Scientist: The target is a DUF5655 domain-containing protein from Spirochaetia, possibly just one domain of it, and the binder is a nanobody.

Target: MDIQTFFASFPESYKIYLVVNEVIDALGPSVVQITTSQIRYTASHHFAYLWIPGRYQKGRVAPLVLSIPLPYVDATVEWKEVVEVSPKVFMHHKELWTSSDLDHRLVHILRSSYAQ

Starting nanobody: QVQLQESGGGLVEAGGSLRLSCLGSGLIFSSYTMGWFRQAPGKEREFVASIDSSGSSTNYADSVKGRFTISRDNAKNTVYLQMSSLKPEDTAVYYCAGYEWPIPLVWGQGTQVTVSS

Where is the site?

Colleague: It spans target strands carrying Q38, Y49, W51, E81 to V85, M91 and H93, helical Y56, and loop residues including S37 and Q57. Numbering is sequential along each chain, with no antibody scheme. All structures and binding effects here come from computation, not measurement.

Scientist: Each mutant alters the incumbent, the best binder so far. What is the net effect of Y32V/W101F?

Colleague: A predicted gain, so it becomes the incumbent. In CDR1, valine gives up tyrosine's faint contact with target Y56. In CDR3, the smaller phenylalanine rests on target V85 as tryptophan did. Binder P104 gains contact with target H93, while binder R45 loses its salt bridge to target E81. Neither mutation can be credited alone.

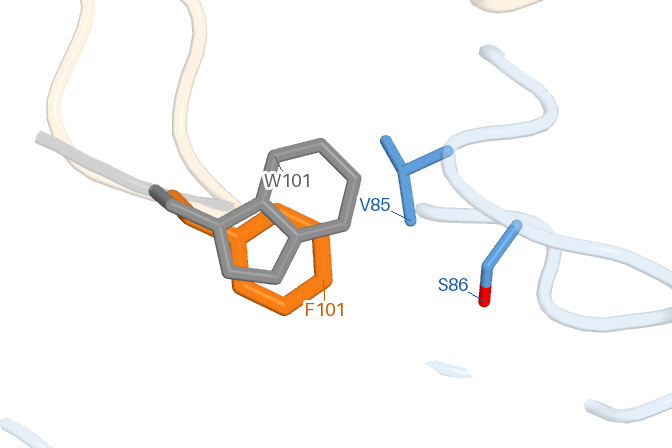
W101F near target V85 and S86, with the old side chain gray, the new one orange and target residues blue. These views use one predicted model apiece and draw its polar contacts as dashes; only those that persist from model to model count as bonds in the text.

Scientist: Does P102V make it a weaker binder?

Colleague: Yes, far weaker in the prediction, with no reliable binding arrangement. This CDR3 proline lies against target Y49, V85 and M91. Valine is also nonpolar, so the ring's shape or backbone restraint probably matters.

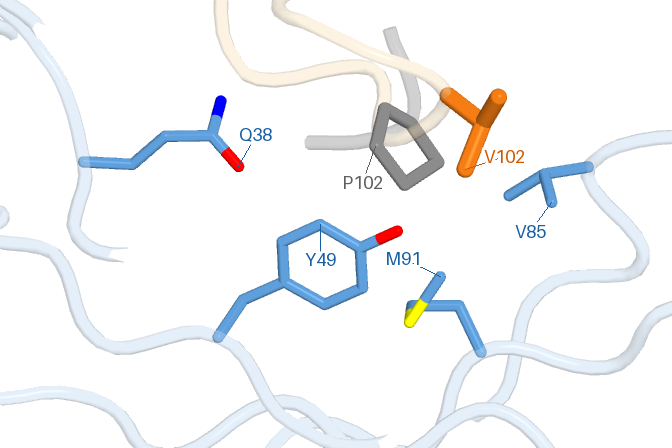
P102V near target Q38, Y49, V85 and M91.

Scientist: Could E100S/I103T boost binding?

Colleague: No, predicted binding falls sharply, and the binder cannot be placed with confidence. In CDR3, E100 hydrogen-bonds to target T35, S37 and Q38, while I103 touches target Y49 and W51. Losing either the carboxylate or the greasy side chain could be responsible.

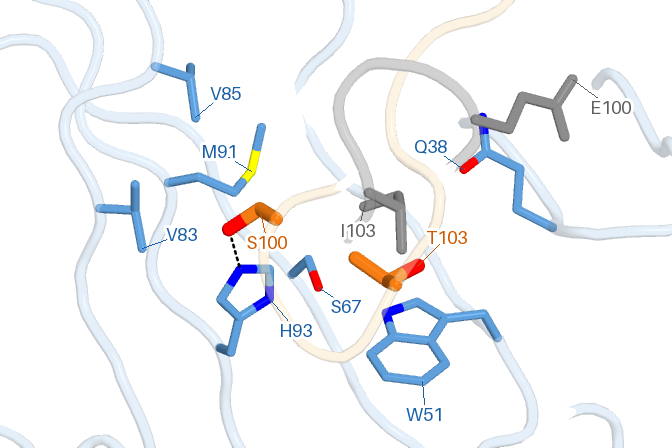
E100S/I103T near target Q38, W51, V85 and M91.

Scientist: Does E100N improve complementarity?

Colleague: No, modelled binding is much worse, and its geometry is uncertain. Asparagine can form hydrogen bonds, but it is shorter and neutral. Either difference might upset the bonds to target T35, S37 and Q38.

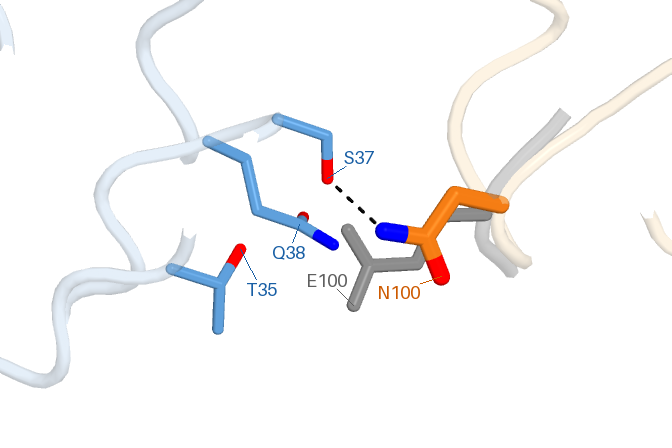
E100N near target T35, S37 and Q38.

Scientist: With L105I, would the binder hold on more firmly?

Colleague: No, it is expected to hold far less firmly. This CDR3 leucine nestles against target S37, W51 and Y56, and its backbone hydrogen-bonds to target Q57. Isoleucine makes no lasting contact, and binder Q1 loses target Y56, Q57 and K58. Branching nearer the backbone apparently spoils the fit.

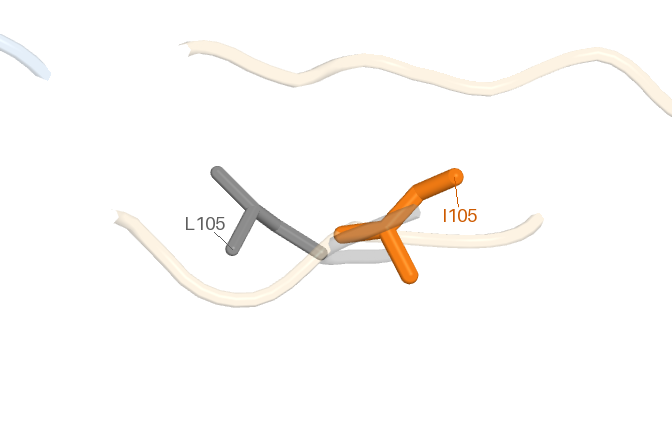
Close-up of L105I, with no target residue drawn.

Scientist: What is the net effect of L105N/V106T?

Colleague: A large predicted loss, with no dependable placement. Both CDR3 side chains turn polar, where leucine met target W51 and Y56 and valine met target Q57. Burying polar groups may be costly, though the two effects cannot be separated.

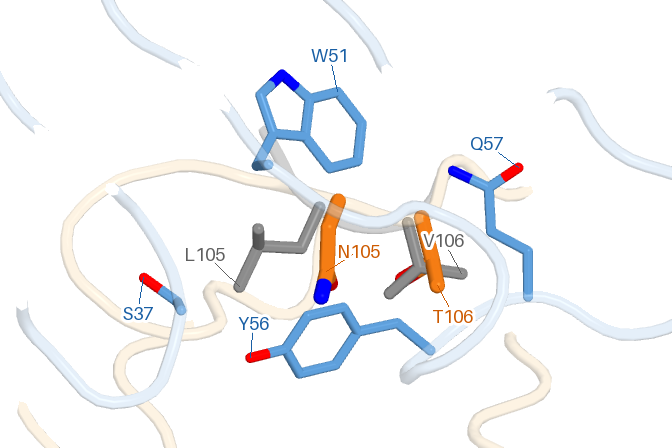
L105N/V106T on the earlier pose, near target S37, W51, Y56 and Q57.

Scientist: Does E100D weaken binding?

Colleague: No, predicted binding is stronger, and this is the new incumbent. Aspartate keeps the hydrogen bonds to target S37 and Q38 but gives up T35. A shorter, less flexible acid may be cheaper to fix in place. Asparagine has similar length, which suggests the carboxylate itself matters.

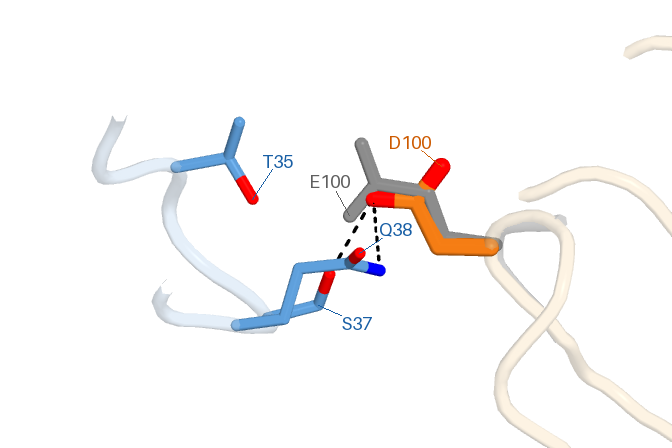
E100D near target T35, S37 and Q38.

Scientist: Could L105R boost binding?

Colleague: No, computed binding drops steeply, and no convincing complex emerges. A long, charged side chain seems ill suited to leucine's place beside target S37 and Y56.

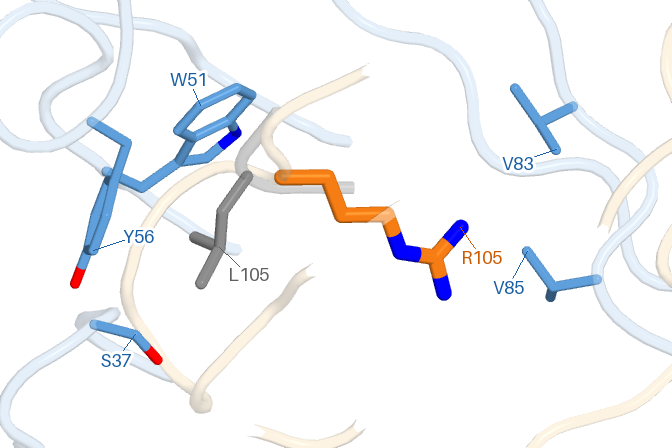
L105R on the earlier pose, near target S37, W51 and Y56.

Scientist: Does D100S improve the fit?

Colleague: No, predicted binding worsens greatly. Serine still hydrogen-bonds to target S37 but loses Q38. Binder F101 also leaves target V85, and binder P104 leaves target H93, so the acid may help position the whole loop.

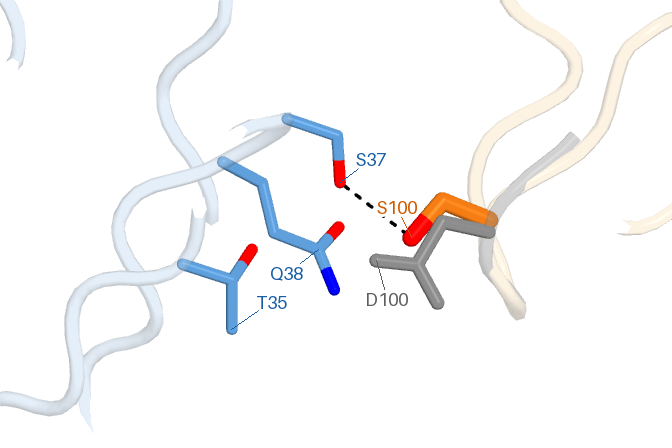
D100S near target T35, S37 and Q38.

Scientist: Would P102Q/P104V give a firmer hold?

Colleague: No, a looser one is predicted. Glutamine hydrogen-bonds to target Y49 and touches V85, but loses proline's contact with M91. Valine only grazes target W51, whereas P104 met H93. Removing two prolines may relax CDR3 more than a new hydrogen bond repays.

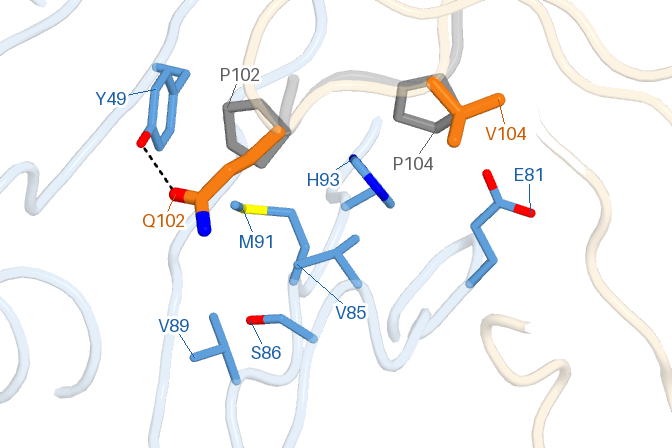
P102Q/P104V near target Y49, V85, M91 and H93.

Scientist: What is the net effect of V32L?

Colleague: A gain in computed binding, making it the incumbent. Valine has no stable target contact, while the longer leucine just reaches target Y56. So faint a touch hardly explains the gain.

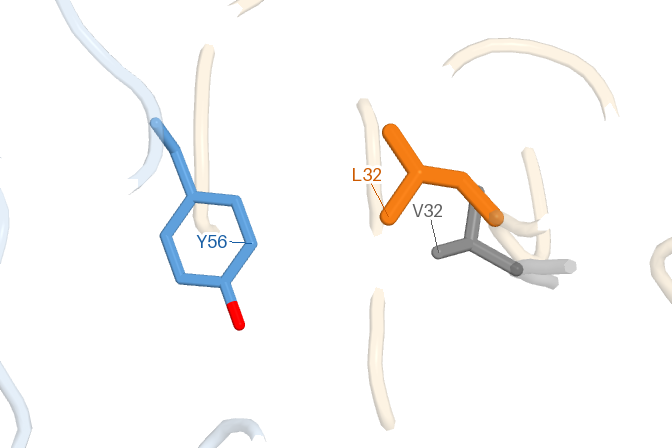
V32L near target Y56.

Scientist: Does Y99F/V106F make it a weaker binder?

Colleague: Yes, much weaker, by prediction. In CDR3, position 99 trades a light touch on target V85 for packing against V83, and 106 moves from target Q57 to Y56. Binder Q1 loses its hydrogen bonds to the backbone of target G54 and Q57. The bulkier F106 might displace it, but that mutation is not isolated.

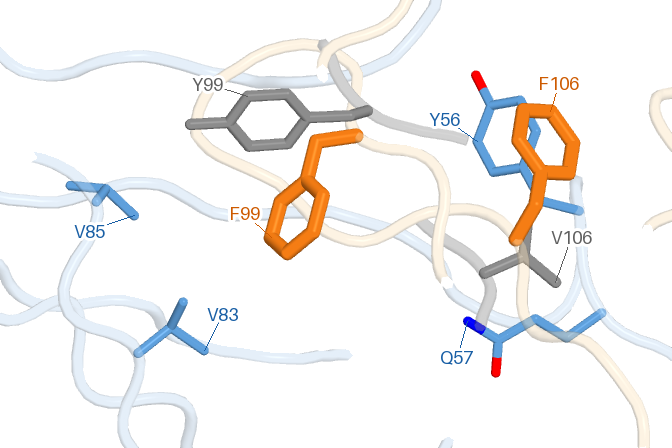
Y99F/V106F near target Y56, Q57, V83 and V85.

Scientist: Could P104G boost binding?

Colleague: No, it likely reduces binding greatly, leaving the modelled arrangement in doubt. Glycine removes the ring that meets target H93 and frees the backbone, and either could unsettle CDR3.

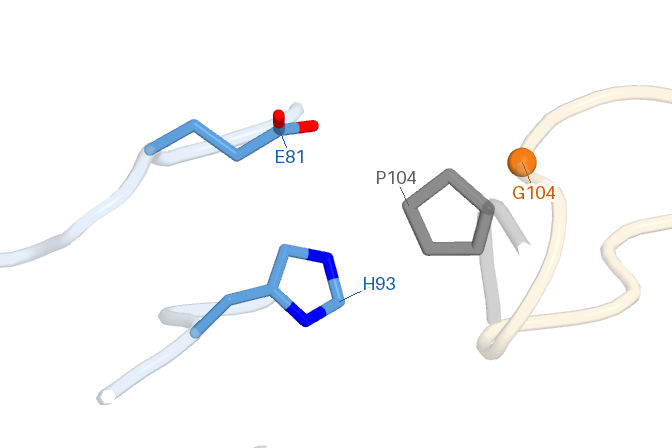
P104G near target E81 and H93.

Scientist: Does L32F/Y99F improve complementarity?

Colleague: No, predicted binding worsens. F32 makes fuller contact with target Y56, but binder I28 loses its own, and F99 has no persistent partner. The aromatic ring may simply exchange one contact for another. Y99F is shared with another losing mutant, which makes it suspect without proving it responsible.

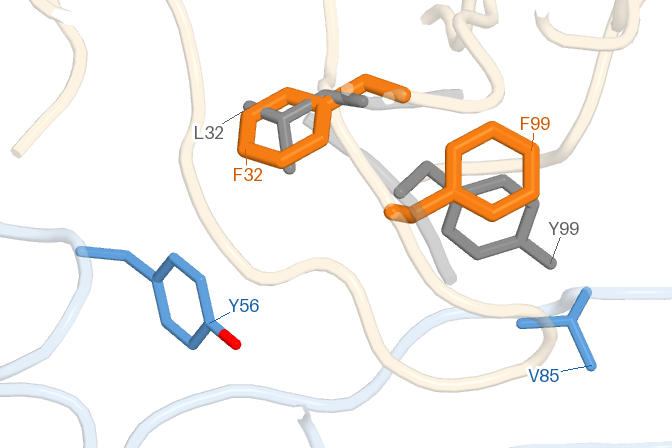
L32F/Y99F near target Y56 and V85.

Scientist: With F101Y, would the binder hold on more firmly?

Colleague: No, about as firmly in the prediction, so the incumbent stays. Tyrosine lies on target V85 just as phenylalanine does, and its hydroxyl finds no evident partner.

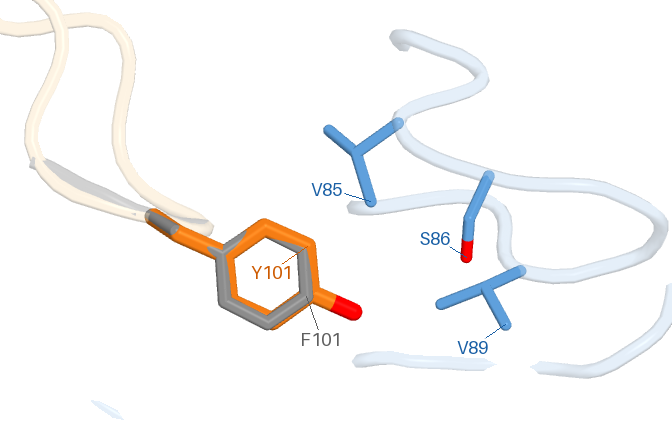
F101Y near target V85, S86 and V89.

Scientist: What is the net effect of L32P?

Colleague: A predicted loss. Leucine's light touch on target Y56 disappears, as do the contacts of binder I28 with target Y56 and binder E44 with target F90. Proline may distort CDR1.

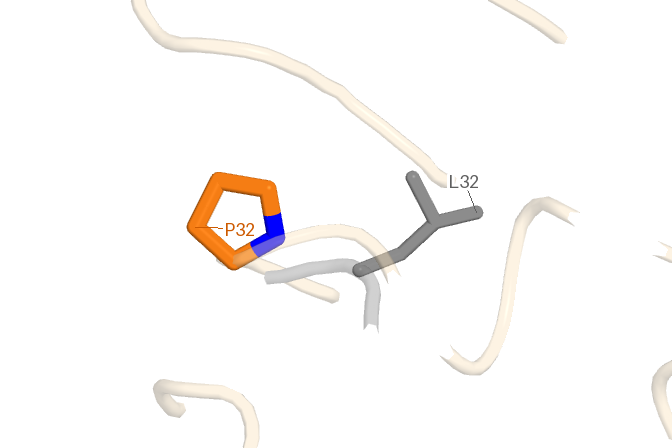
Close-up of L32P, with no target residue drawn.

Scientist: Does F101H weaken binding?

Colleague: No, modelled binding is about level, and F101 is retained. Histidine leaves target V85 and merely brushes Q38, while binder P102 picks up V85, perhaps compensating.

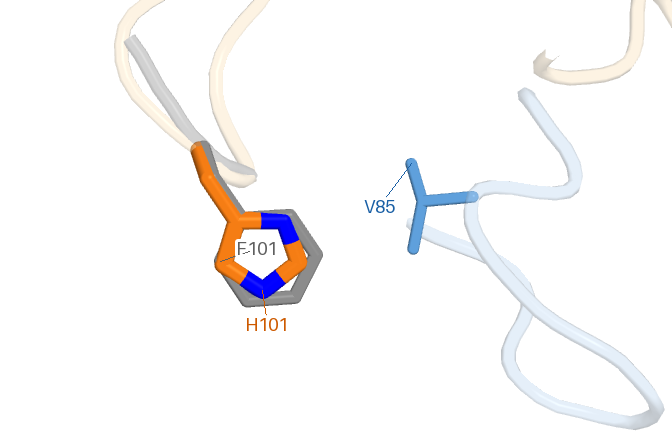
F101H near target V85.

Scientist: Could Y99R boost binding?

Colleague: No, a large drop is expected. Arginine loses tyrosine's slight contact with target V85, and the binder shifts. Binder Q1 and V2 lose hydrogen bonds to the backbone of target G54 and Y56, respectively, despite new CDR3 contacts. Tyrosine may support the loop more than it grips the target.

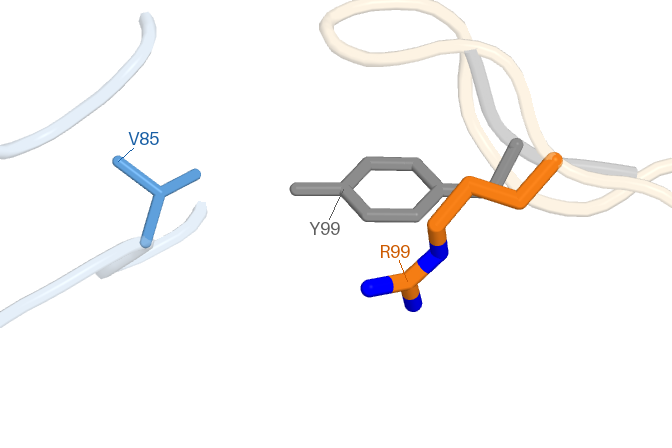
Y99R near target V85.

Scientist: Does L105H improve the fit?

Colleague: No, predicted binding is far worse. Histidine keeps leucine's contacts with target S37, W51, Y56 and Q57, even adding a hydrogen bond to Q38. Yet binder F101, P104 and W107 lose packing against target V85, H93 and E81, respectively. Accommodating the polar ring may pull the rest of the loop out of place.

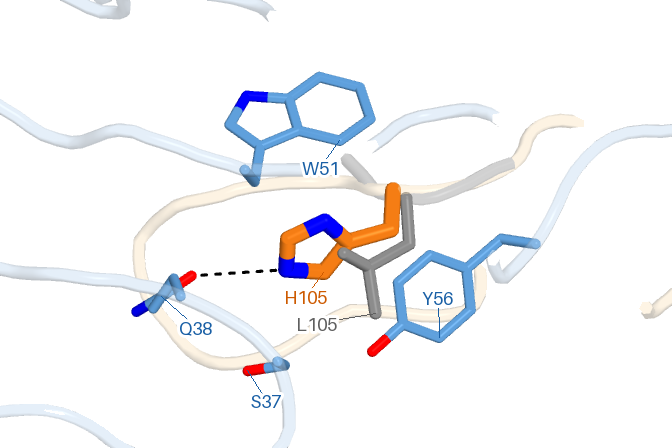
L105H near target S37, Q38, W51 and Y56.

Scientist: Which design is best overall?

Colleague: The one carrying Y32L/E100D/W101F relative to the start. Its predicted binding is far better, and its interface is modelled with confidence.

Final nanobody: QVQLQESGGGLVEAGGSLRLSCLGSGLIFSSLTMGWFRQAPGKEREFVASIDSSGSSTNYADSVKGRFTISRDNAKNTVYLQMSSLKPEDTAVYYCAGYDFPIPLVWGQGTQVTVSS

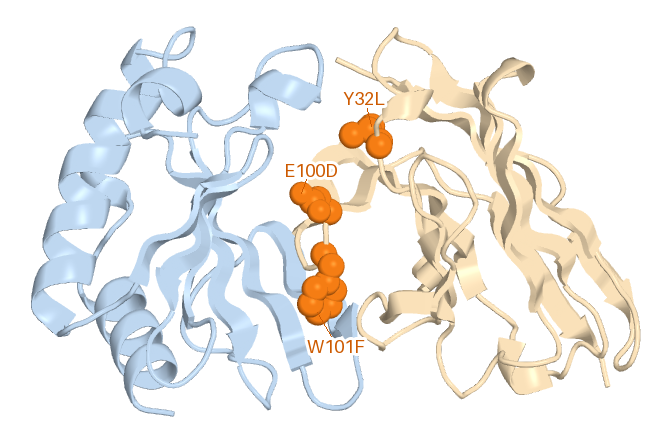
The final complex, with the target pale blue, the binder pale orange and side chains that differ from the start as orange spheres.

Scientist: So what does this target want from a binder?

Colleague: The predictions favor a CDR3 with an acid at 100, preferably aspartate, facing target S37 and Q38, and leucine at 105 against target W51 and Y56. They favor proline at 102, on target Y49 and M91, and at 104, on target H93. Binder I103 meets target Y49 and W51, though it is never varied alone. Position 101 accepts phenylalanine, tyrosine or histidine about equally, while leucine at 32 and tyrosine at 99 are preferred despite little direct contact.

The framework contributes too, although it goes unmutated. Binder Q1 and V2 bond to the target backbone around Y56, binder R45 and F47 pair with the backbone of target E84, and binder W107 meets target E81 and V83.

The predictions argue against neutralizing 100, removing the CDR3 prolines, putting proline at 32 or arginine at 99, and making 105 polar, charged or branched near the backbone. A new local contact offers little when the rest of the interface loosens.